The target is a carrier domain-containing protein from an unclassified Azospirillum, and the sequence used here may be a single domain of it.

Target sequence: MAVIRQVEAAIRTALFDPDILVDEQTTAADVDGWDSLSHVRIILEIEKRLGISIDGSEASYVKTVGELVDLIGRILSRSGKVIQR

The binder is a helical miniprotein of 93 residues.

Starting design: SERIDEIVESILRTLSRFPNLLEEIKKNKRKNARDLIHFLVWVLIRRYDADEEEIREVVIEVFRELGFSDEEIEEILELFEYIMYFYRRRRRR

Here is the predicted structure of the unmutated complex.
């Protein structure tokens, strides 16, 4: 599954909303219920689903879903994990 | 208990990974209490498979460690019971 779809699934789980759709330009402000604390929940869910560790300060500075996907992609590449774009 | 203490320590360590978040919580205690309860309930269910009693105990201790008074925690527990009511209804689907 593509990284952006894994991010979308994590957002849905963390916010209890199975109908959320995101694209690369989506920001937290575009998504009801995405705030500072639910951002942490989203990051934790991504870590669990993908088996990675995301630096909390890097995660705090991403502005869009696309930037989050790029960050995750870099982490997966460094760890040698297989990703499907 | 030892399990509760370990969970509280782990949660505080997790929150410390997001330093701007801790400052925001301390700056606006009442504003952030509801969101912090939702965060704690979610984490405790999803990562620790905690039951409601364990969740209540962890909520009390985390809020205490973040500098909330006993009186503030009593008010927080009223909000907690309201939030747990909605979590129960969601899980019964």
């Amino acid at each position: 599954m593509a990284v952006i779809r894994q991010v979308e699934a994590a957002i849905r789980t963390a916010l209890f909303d199975p109908d959320i759709l995101v694209d690369e330009q989506t920001t937290a402000a575009d998504v009801d219920g995405w705030d500072s604390l639910s951002h942490v929940r989203i990051i934790l869910e991504i870590e669990k689903r993908l088996g990675i560790s995301i630096d909390g300060s890097e995660a705090s500075y991403v502005k869009t879903v696309g930037e989050l996907v790029d960050l995750i992609g870099r982490i997966l590449s460094r760890s040698g994990k297989v990703i499907q774009r | 208990s030892e399990r509760i203490d370990e969970i509280v320590e782990s949660i505080l360590r997790t929150l410390s990974r997001f330093p701007n978040l801790l400052e925001e919580i301390k700056k606006n205690k009442r504003k952030n209490a509801r969101d912090l309860i939702h965060f704690l309930v979610w984490v405790l269910i999803r990562r620790y498979d905690a039951d409601e009693e364990e969740i209540r105990e962890v909520v009390i201790e985390v809020f205490r460690e973040l500098g909330f008074s006993d009186e503030e925690i009593e008010e927080i527990l009223e909000l907690f019971e309201y939030i747990m009511y909605f979590y129960r209804r969601r899980r019964r689907r």

The site centers on a helical stretch of the target, where hydrophobic Leu37, Val40, Ile43 and Leu44 lie among charged Arg41, Glu45, Glu47 and Lys48. Around it are Thr13, Ala14, the loop residues Phe16 and Asp35, and the segment from Ile54 to Ser60.

All structures and outcomes described here are computed, not measured, and come from evaluating the interface in predicted complexes. Each round makes one or two substitutions in the running best, which at first is the starting design.

## Round 1

The substitution is arginine 90 to phenylalanine, in a loop near the binder's C terminus. Arg90 rests against the target's Phe16.

Predicted binding is improved, and Phe90 enters the running best. The new ring has no stable contact with the target. Elsewhere, binder Phe18 gains the target's Ile43 and binder Pro19 gains Ser57, while binder Trp42 loses Leu44. The benefit may come from a small shift in how the binder sits.

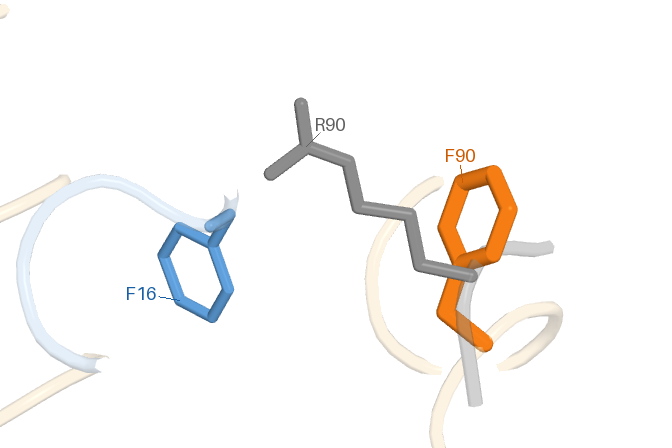
Arginine 90 to phenylalanine beside target Phe16, with the old side chain in gray, the new one in orange and target residues in blue. Here and below, any dashes link polar atoms that lie close in one sampled model; the description keeps to bonds found in a majority of the models.

## Round 2

Binder helix 3 takes tryptophan 42 to methionine and arginine 46 to tyrosine. Trp42 lies against the target's Ala14, Phe16 and Arg41. Arg46 touches Thr13 and forms a salt bridge with Glu45, though it is also near the like-charged Lys48.

The pair is computed to be strongly unfavorable and is dropped. The binder can no longer be placed reliably on the target. Losing the broad ring, the salt bridge or both could be responsible.

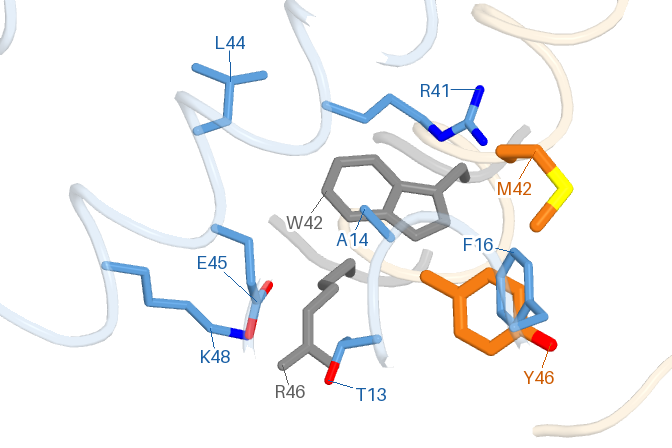
Tryptophan 42 to methionine and arginine 46 to tyrosine, with target Thr13, Ala14, Phe16, Arg41, Glu45 and Lys48.

## Round 3

This round combines phenylalanine 18 to methionine with leucine 36 to isoleucine. Phe18, in the loop after binder helix 1, covers the target's Val40, Ile43 and Gly56. Leu36, in helix 3, meets the target's Leu37.

These substitutions are predicted to diminish binding greatly, and neither is kept. Again no trustworthy binding arrangement emerges. Both new residues are hydrophobic, which suggests that shape matters at one or both positions.

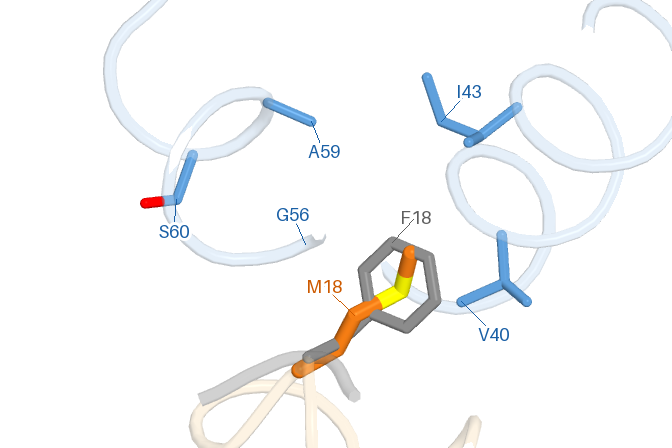
Phenylalanine 18 to methionine, with target Val40, Ile43, Gly56, Ala59 and Ser60.

## Round 4

The substitutions are arginine 17 to lysine and proline 19 to alanine. Arg17, in binder helix 1, makes a salt bridge with the target's Glu47 and a hydrogen bond to the backbone of Ile54. Pro19, in the following loop, touches the target's Ser57.

Predicted binding is essentially unchanged, so the running best stands. Lys17 gives up both interactions and forms a backbone-to-backbone hydrogen bond with Ser57. Ala19 makes a backbone hydrogen bond with the target's Ser60 and touches Tyr61, while binder Arg47 takes over the salt bridge to Glu47. Gains and losses appear to cancel.

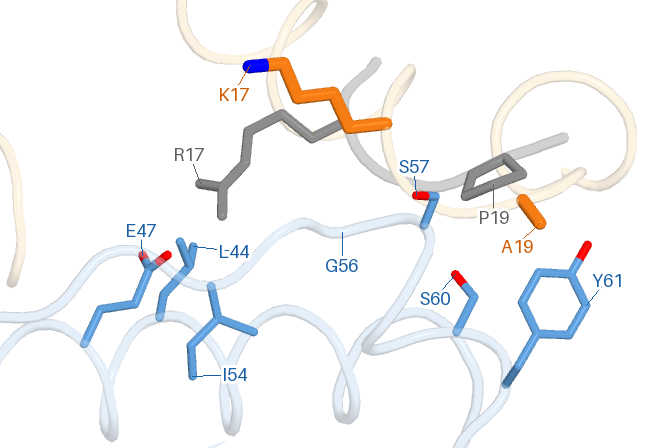
Arginine 17 to lysine and proline 19 to alanine, with target Glu47, Ile54, Ser57, Ser60 and Tyr61.

## Round 5

Next come arginine 47 to phenylalanine and aspartate 51 to serine. Arg47, in binder helix 3, only grazes the target's Leu44, and the loop residue Asp51 has no lasting target contact.

The pair is expected to help, and both are carried forward. Phe47 lies against the target's Leu44 and Lys48, while Ser51 remains off the interface. Binder Phe90 now reaches Phe16, and binder Arg46 loses its like-charge encounter with Lys48. A ring plausibly suits the leucine and the lysine's hydrocarbon stem better than arginine does, although Ser51 may also contribute.

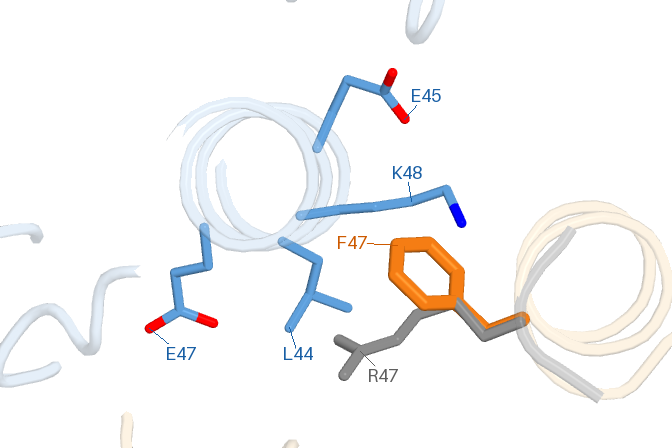
Arginine 47 to phenylalanine, with target Leu44, Glu45, Glu47 and Lys48.

## Round 6

Here the binder receives tryptophan 42 to phenylalanine and glutamate 72 to leucine. Trp42 contacts the target's Ala14, Phe16 and Arg41, whereas Glu72, in helix 5, has no consistent partner on the target.

Together they are predicted to boost binding, and the running best takes both. Phe42 keeps the tryptophan's partners and adds the target's Thr13, so the smaller ring may fit this patch more closely. Leu72 stays off the interface, and its share of the gain is unknown.

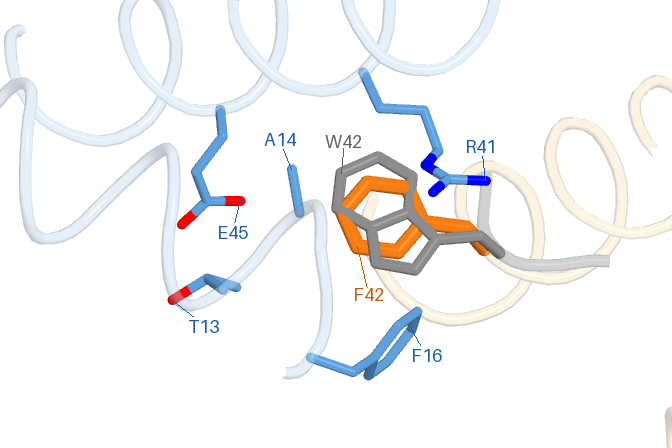
Tryptophan 42 to phenylalanine, with target Thr13, Ala14, Phe16, Arg41 and Glu45.

## Round 7

The substitutions are leucine 15 to glutamate and aspartate 35 to serine. Leu15, in binder helix 1, brushes the target's Leu37. The binder's Asp35, in helix 3, sits near the target's own Asp35, bringing like charges together.

Predicted binding is sharply reduced, and the pair is discarded. The complex has no dependable predicted arrangement. Serine should relieve the repulsion, so one suspect is the new charge at position 15, where leucine may support the binder's fold. The two effects cannot be separated.

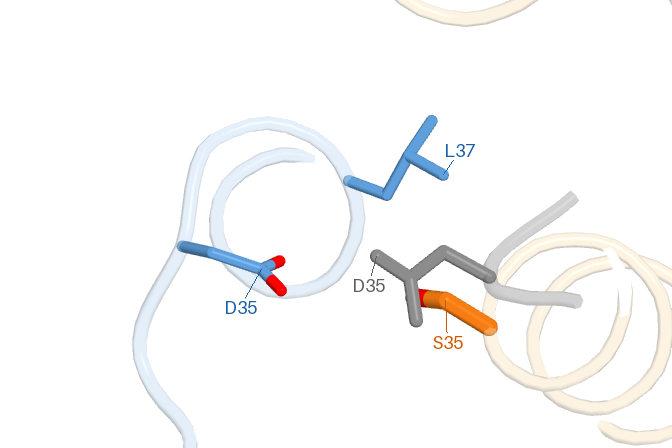
Aspartate 35 to serine, with target Asp35 and Leu37.

## Round 8

A single substitution, proline 19 to serine, alters the binder loop where Pro19 leans on the target's Ser57.

This is computed to be unfavorable, and proline stays. Ser19 trades that contact for a backbone hydrogen bond with the target's Ser60. Proline's rigidity or its fit against Ser57 may be worth more than the new bond. Alanine was tolerated in round 4, but alongside Lys17 and with an added Tyr61 contact.

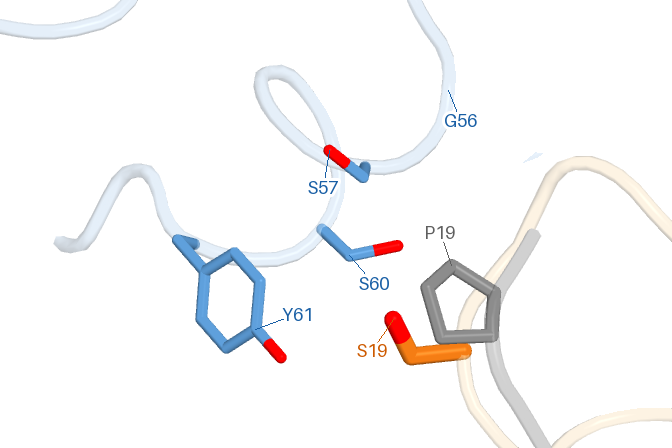
Proline 19 to serine, with target Gly56, Ser57, Ser60 and Tyr61.

## Round 9

Binder helix 3 takes phenylalanine 39 to glycine and phenylalanine 42 to isoleucine. Phe39 spans the target's Leu37, Val40, Arg41 and Leu44, and Phe42 covers Thr13, Ala14, Phe16 and Arg41.

The pair is expected to hurt badly and is not adopted. Gly39 makes only a glancing contact with Arg41, and Ile42 keeps Phe16 and Arg41 but loses Thr13 and Ala14. Removing both rings probably hollows out the center of the interface, and glycine also tends to destabilize helices.

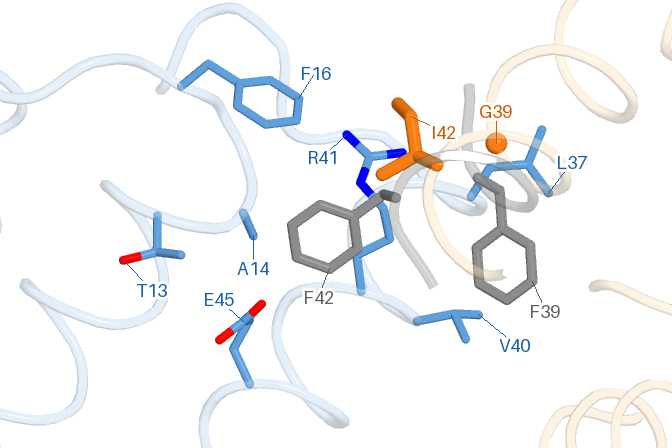
Phenylalanine 39 to glycine and phenylalanine 42 to isoleucine, with target Thr13, Ala14, Phe16, Leu37, Val40 and Arg41.

## Round 10

This round pairs leucine 21 to isoleucine with arginine 46 to lysine. Leu21, in binder helix 2, contacts the target's Leu37. Arg46 forms its salt bridge with Glu45, touches Lys48 and lies near the like-charged Arg49.

Conservative as they look, the substitutions are predicted to diminish binding substantially, and the running best is retained. Ile21 touches the target's Ser36 as well as Leu37, but binder Pro19 loses Ser57. Lys46 makes a backbone hydrogen bond with Lys48 and no salt bridge. Positive charge alone may be insufficient here without arginine's reach, though Ile21 could share the cost.

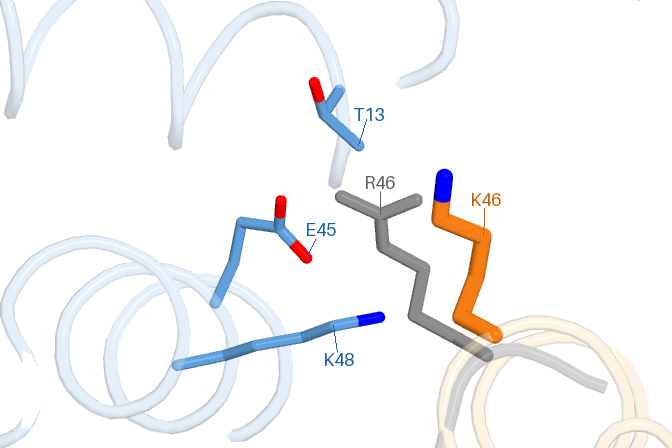
Arginine 46 to lysine, with target Thr13, Glu45 and Lys48.

## Round 11

The substitutions are aspartate 35 to proline and leucine 77 to methionine. Binder Asp35 still faces the target's Asp35, while Leu77, in helix 5, makes no regular contact with the target.

The combination is computed to be favorable and becomes the running best. Pro35 removes the charge repulsion and settles against the target's Leu37, and Met77 remains off the interface. Proline is often tolerated near the start of a helix and here offers nonpolar surface, a likely explanation that the paired substitution leaves unproven.

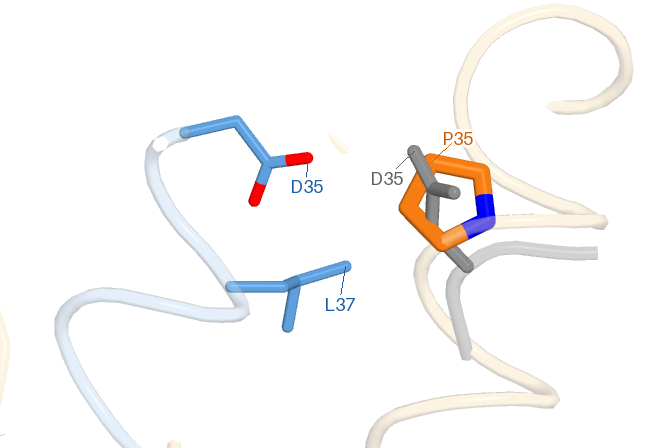
Aspartate 35 to proline, with target Asp35 and Leu37.

## Round 12

Now the binder receives leucine 21 to valine and histidine 38 to glutamine. Leu21 rests on the target's Leu37, and His38, in helix 3, just reaches Arg41.

Predicted binding is reduced, so both are set aside. Val21 touches the target's Ser36, Leu37 and Val40, and Gln38 stays marginal. As with Ile21, binder Pro19 loses Ser57. A side chain branched close to the backbone may shift the neighboring loop, though the contacts do not settle the cause.

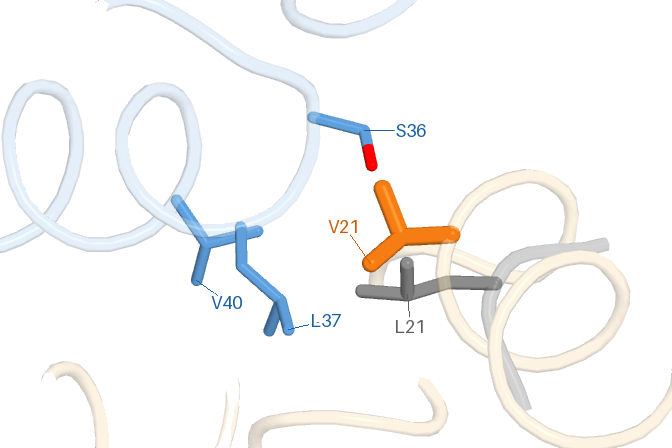
Leucine 21 to valine, with target Ser36, Leu37 and Val40.

## Round 13

The substitutions are phenylalanine 39 to leucine and tyrosine 87 to glutamine. Phe39 lies across the target's Leu37, Val40 and Arg41, and Tyr87, in binder helix 5, meets Phe16.

This pair is expected to hurt and is not carried forward. Leu39 keeps Val40 and Arg41 but misses Leu37, and Gln87 lets go of Phe16. Binder Leu36 also loses Leu37, although binder Asn32 gains it. Poorer coverage of the target's hydrophobic side chains is the probable cost.

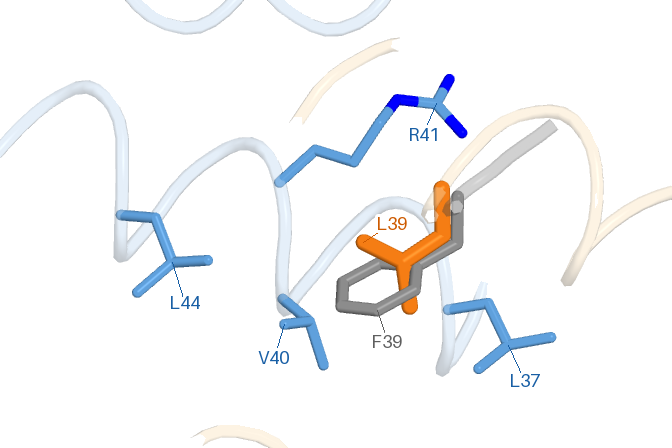
Phenylalanine 39 to leucine, with target Leu37, Val40, Arg41 and Leu44.

## Round 14

Binder helix 3 takes leucine 36 to valine and arginine 46 to tryptophan. Leu36 contacts the target's Leu37, while Arg46 pairs with Glu45 and lies along Lys48.

The result is computed to be highly unfavorable, leaving the running best as it is. Val36 still touches Leu37, but Trp46 lies against the target's Thr13 and Phe16 instead of Glu45 and Lys48. The missing salt bridge would fit rounds 2 and 10, although valine, a poorer helix former than leucine, may contribute.

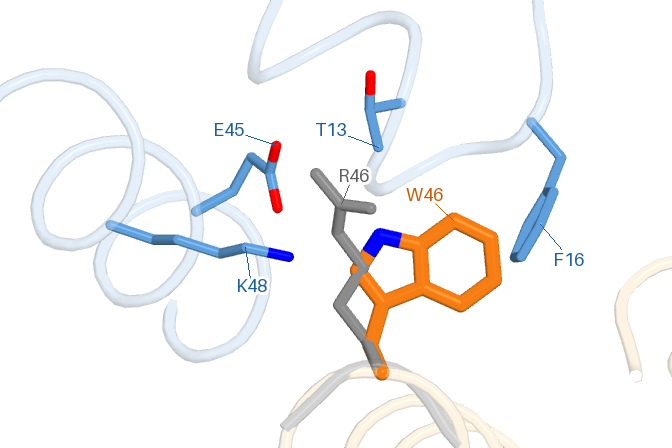
Arginine 46 to tryptophan, with target Thr13, Phe16, Glu45 and Lys48.

## Round 15

Leucine 21 to valine is now combined with phenylalanine 39 to leucine. Both original binder residues touch the target's Leu37, and Phe39 also covers Val40 and Arg41.

The pair is predicted to diminish binding, and neither is retained. Val21 again meets Ser36, Leu37 and Val40, Leu39 again misses Leu37, and binder Pro19 loses Ser57. Two smaller side chains apparently fill this region less well.

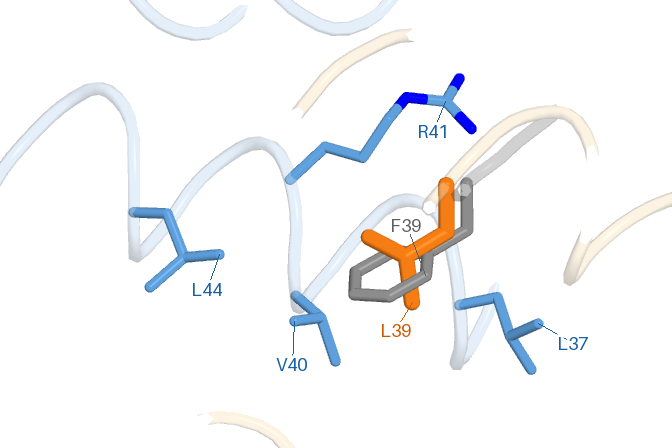
Phenylalanine 39 to leucine, with target Leu37, Val40, Arg41 and Leu44.

## Round 16

The substitutions are asparagine 20 to arginine and tyrosine 87 to glutamine. Asn20, in the loop after binder helix 1, has no persistent target contact, and Tyr87 lies against the target's Phe16.

Predicted binding is greatly reduced, and both are dropped. Arg20 skims the target's Tyr61, and Gln87 again leaves Phe16. Binder Phe18 loses Ile43, and binder Pro19 loses Ser57. A disturbed loop may be compounding the loss of an aromatic contact.

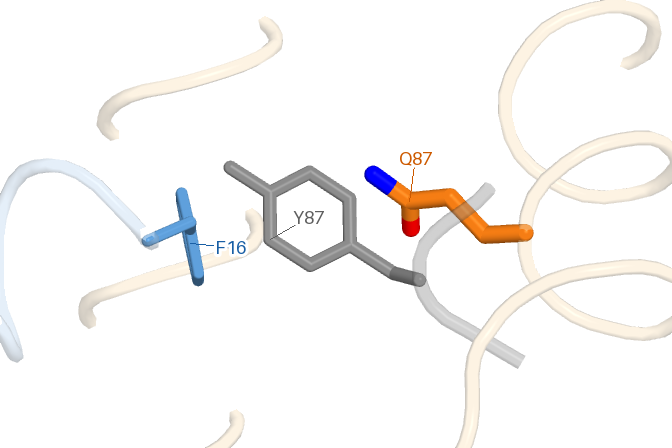
Tyrosine 87 to glutamine, with target Phe16.

## What the target wants

The overall best is the design from round 11, which carries Pro35, Phe42, Phe47, Ser51, Leu72, Met77 and Phe90. Its predicted binding is much improved over the start, and its interface is modelled with confidence.

Final design: SERIDEIVESILRTLSRFPNLLEEIKKNKRKNARPLIHFLVFVLIRFYDASEEEIREVVIEVFRELGFSDELIEEIMELFEYIMYFYRRFRRR

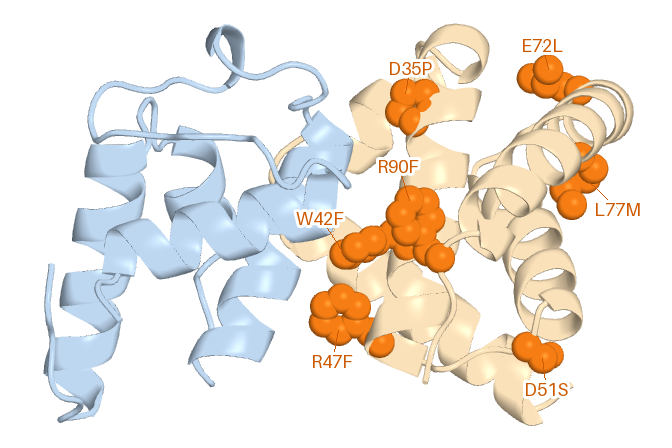
The final complex, with the target in pale blue, the binder in pale orange and side chains that differ from the start as orange spheres.

The predictions favor a hydrophobic face rich in aromatic rings. Binder Phe18 covers the target's Val40, Ile43 and Gly56; Phe39 covers Leu37, Val40 and Arg41; and Phe42 covers Thr13, Ala14, Phe16 and Arg41. Binder Phe47 lies on Leu44 and Lys48, and Tyr87 on Phe16. The target's Leu37 is surrounded by nonpolar binder residues: Leu21, Ile25, Pro35 and Leu36.

Around this core, the predictions favor arginine at binder position 46 to pair with the target's Glu45, and proline at 19 against Ser57. Binder Arg17 pairs with Glu47, though a rearranged alternative is computed to do about as well. Positions 51, 72, 77 and 90 have no stable target contact in the final design, so any role they play is probably indirect.

The predictions argue against nonaromatic replacements for the interface rings, valine or isoleucine at binder positions 21 and 36, glutamate at 15, serine at 19, and a negative charge facing the target's Asp35. Most of these lessons come from paired substitutions, so they are firmer for the combinations than for any one residue.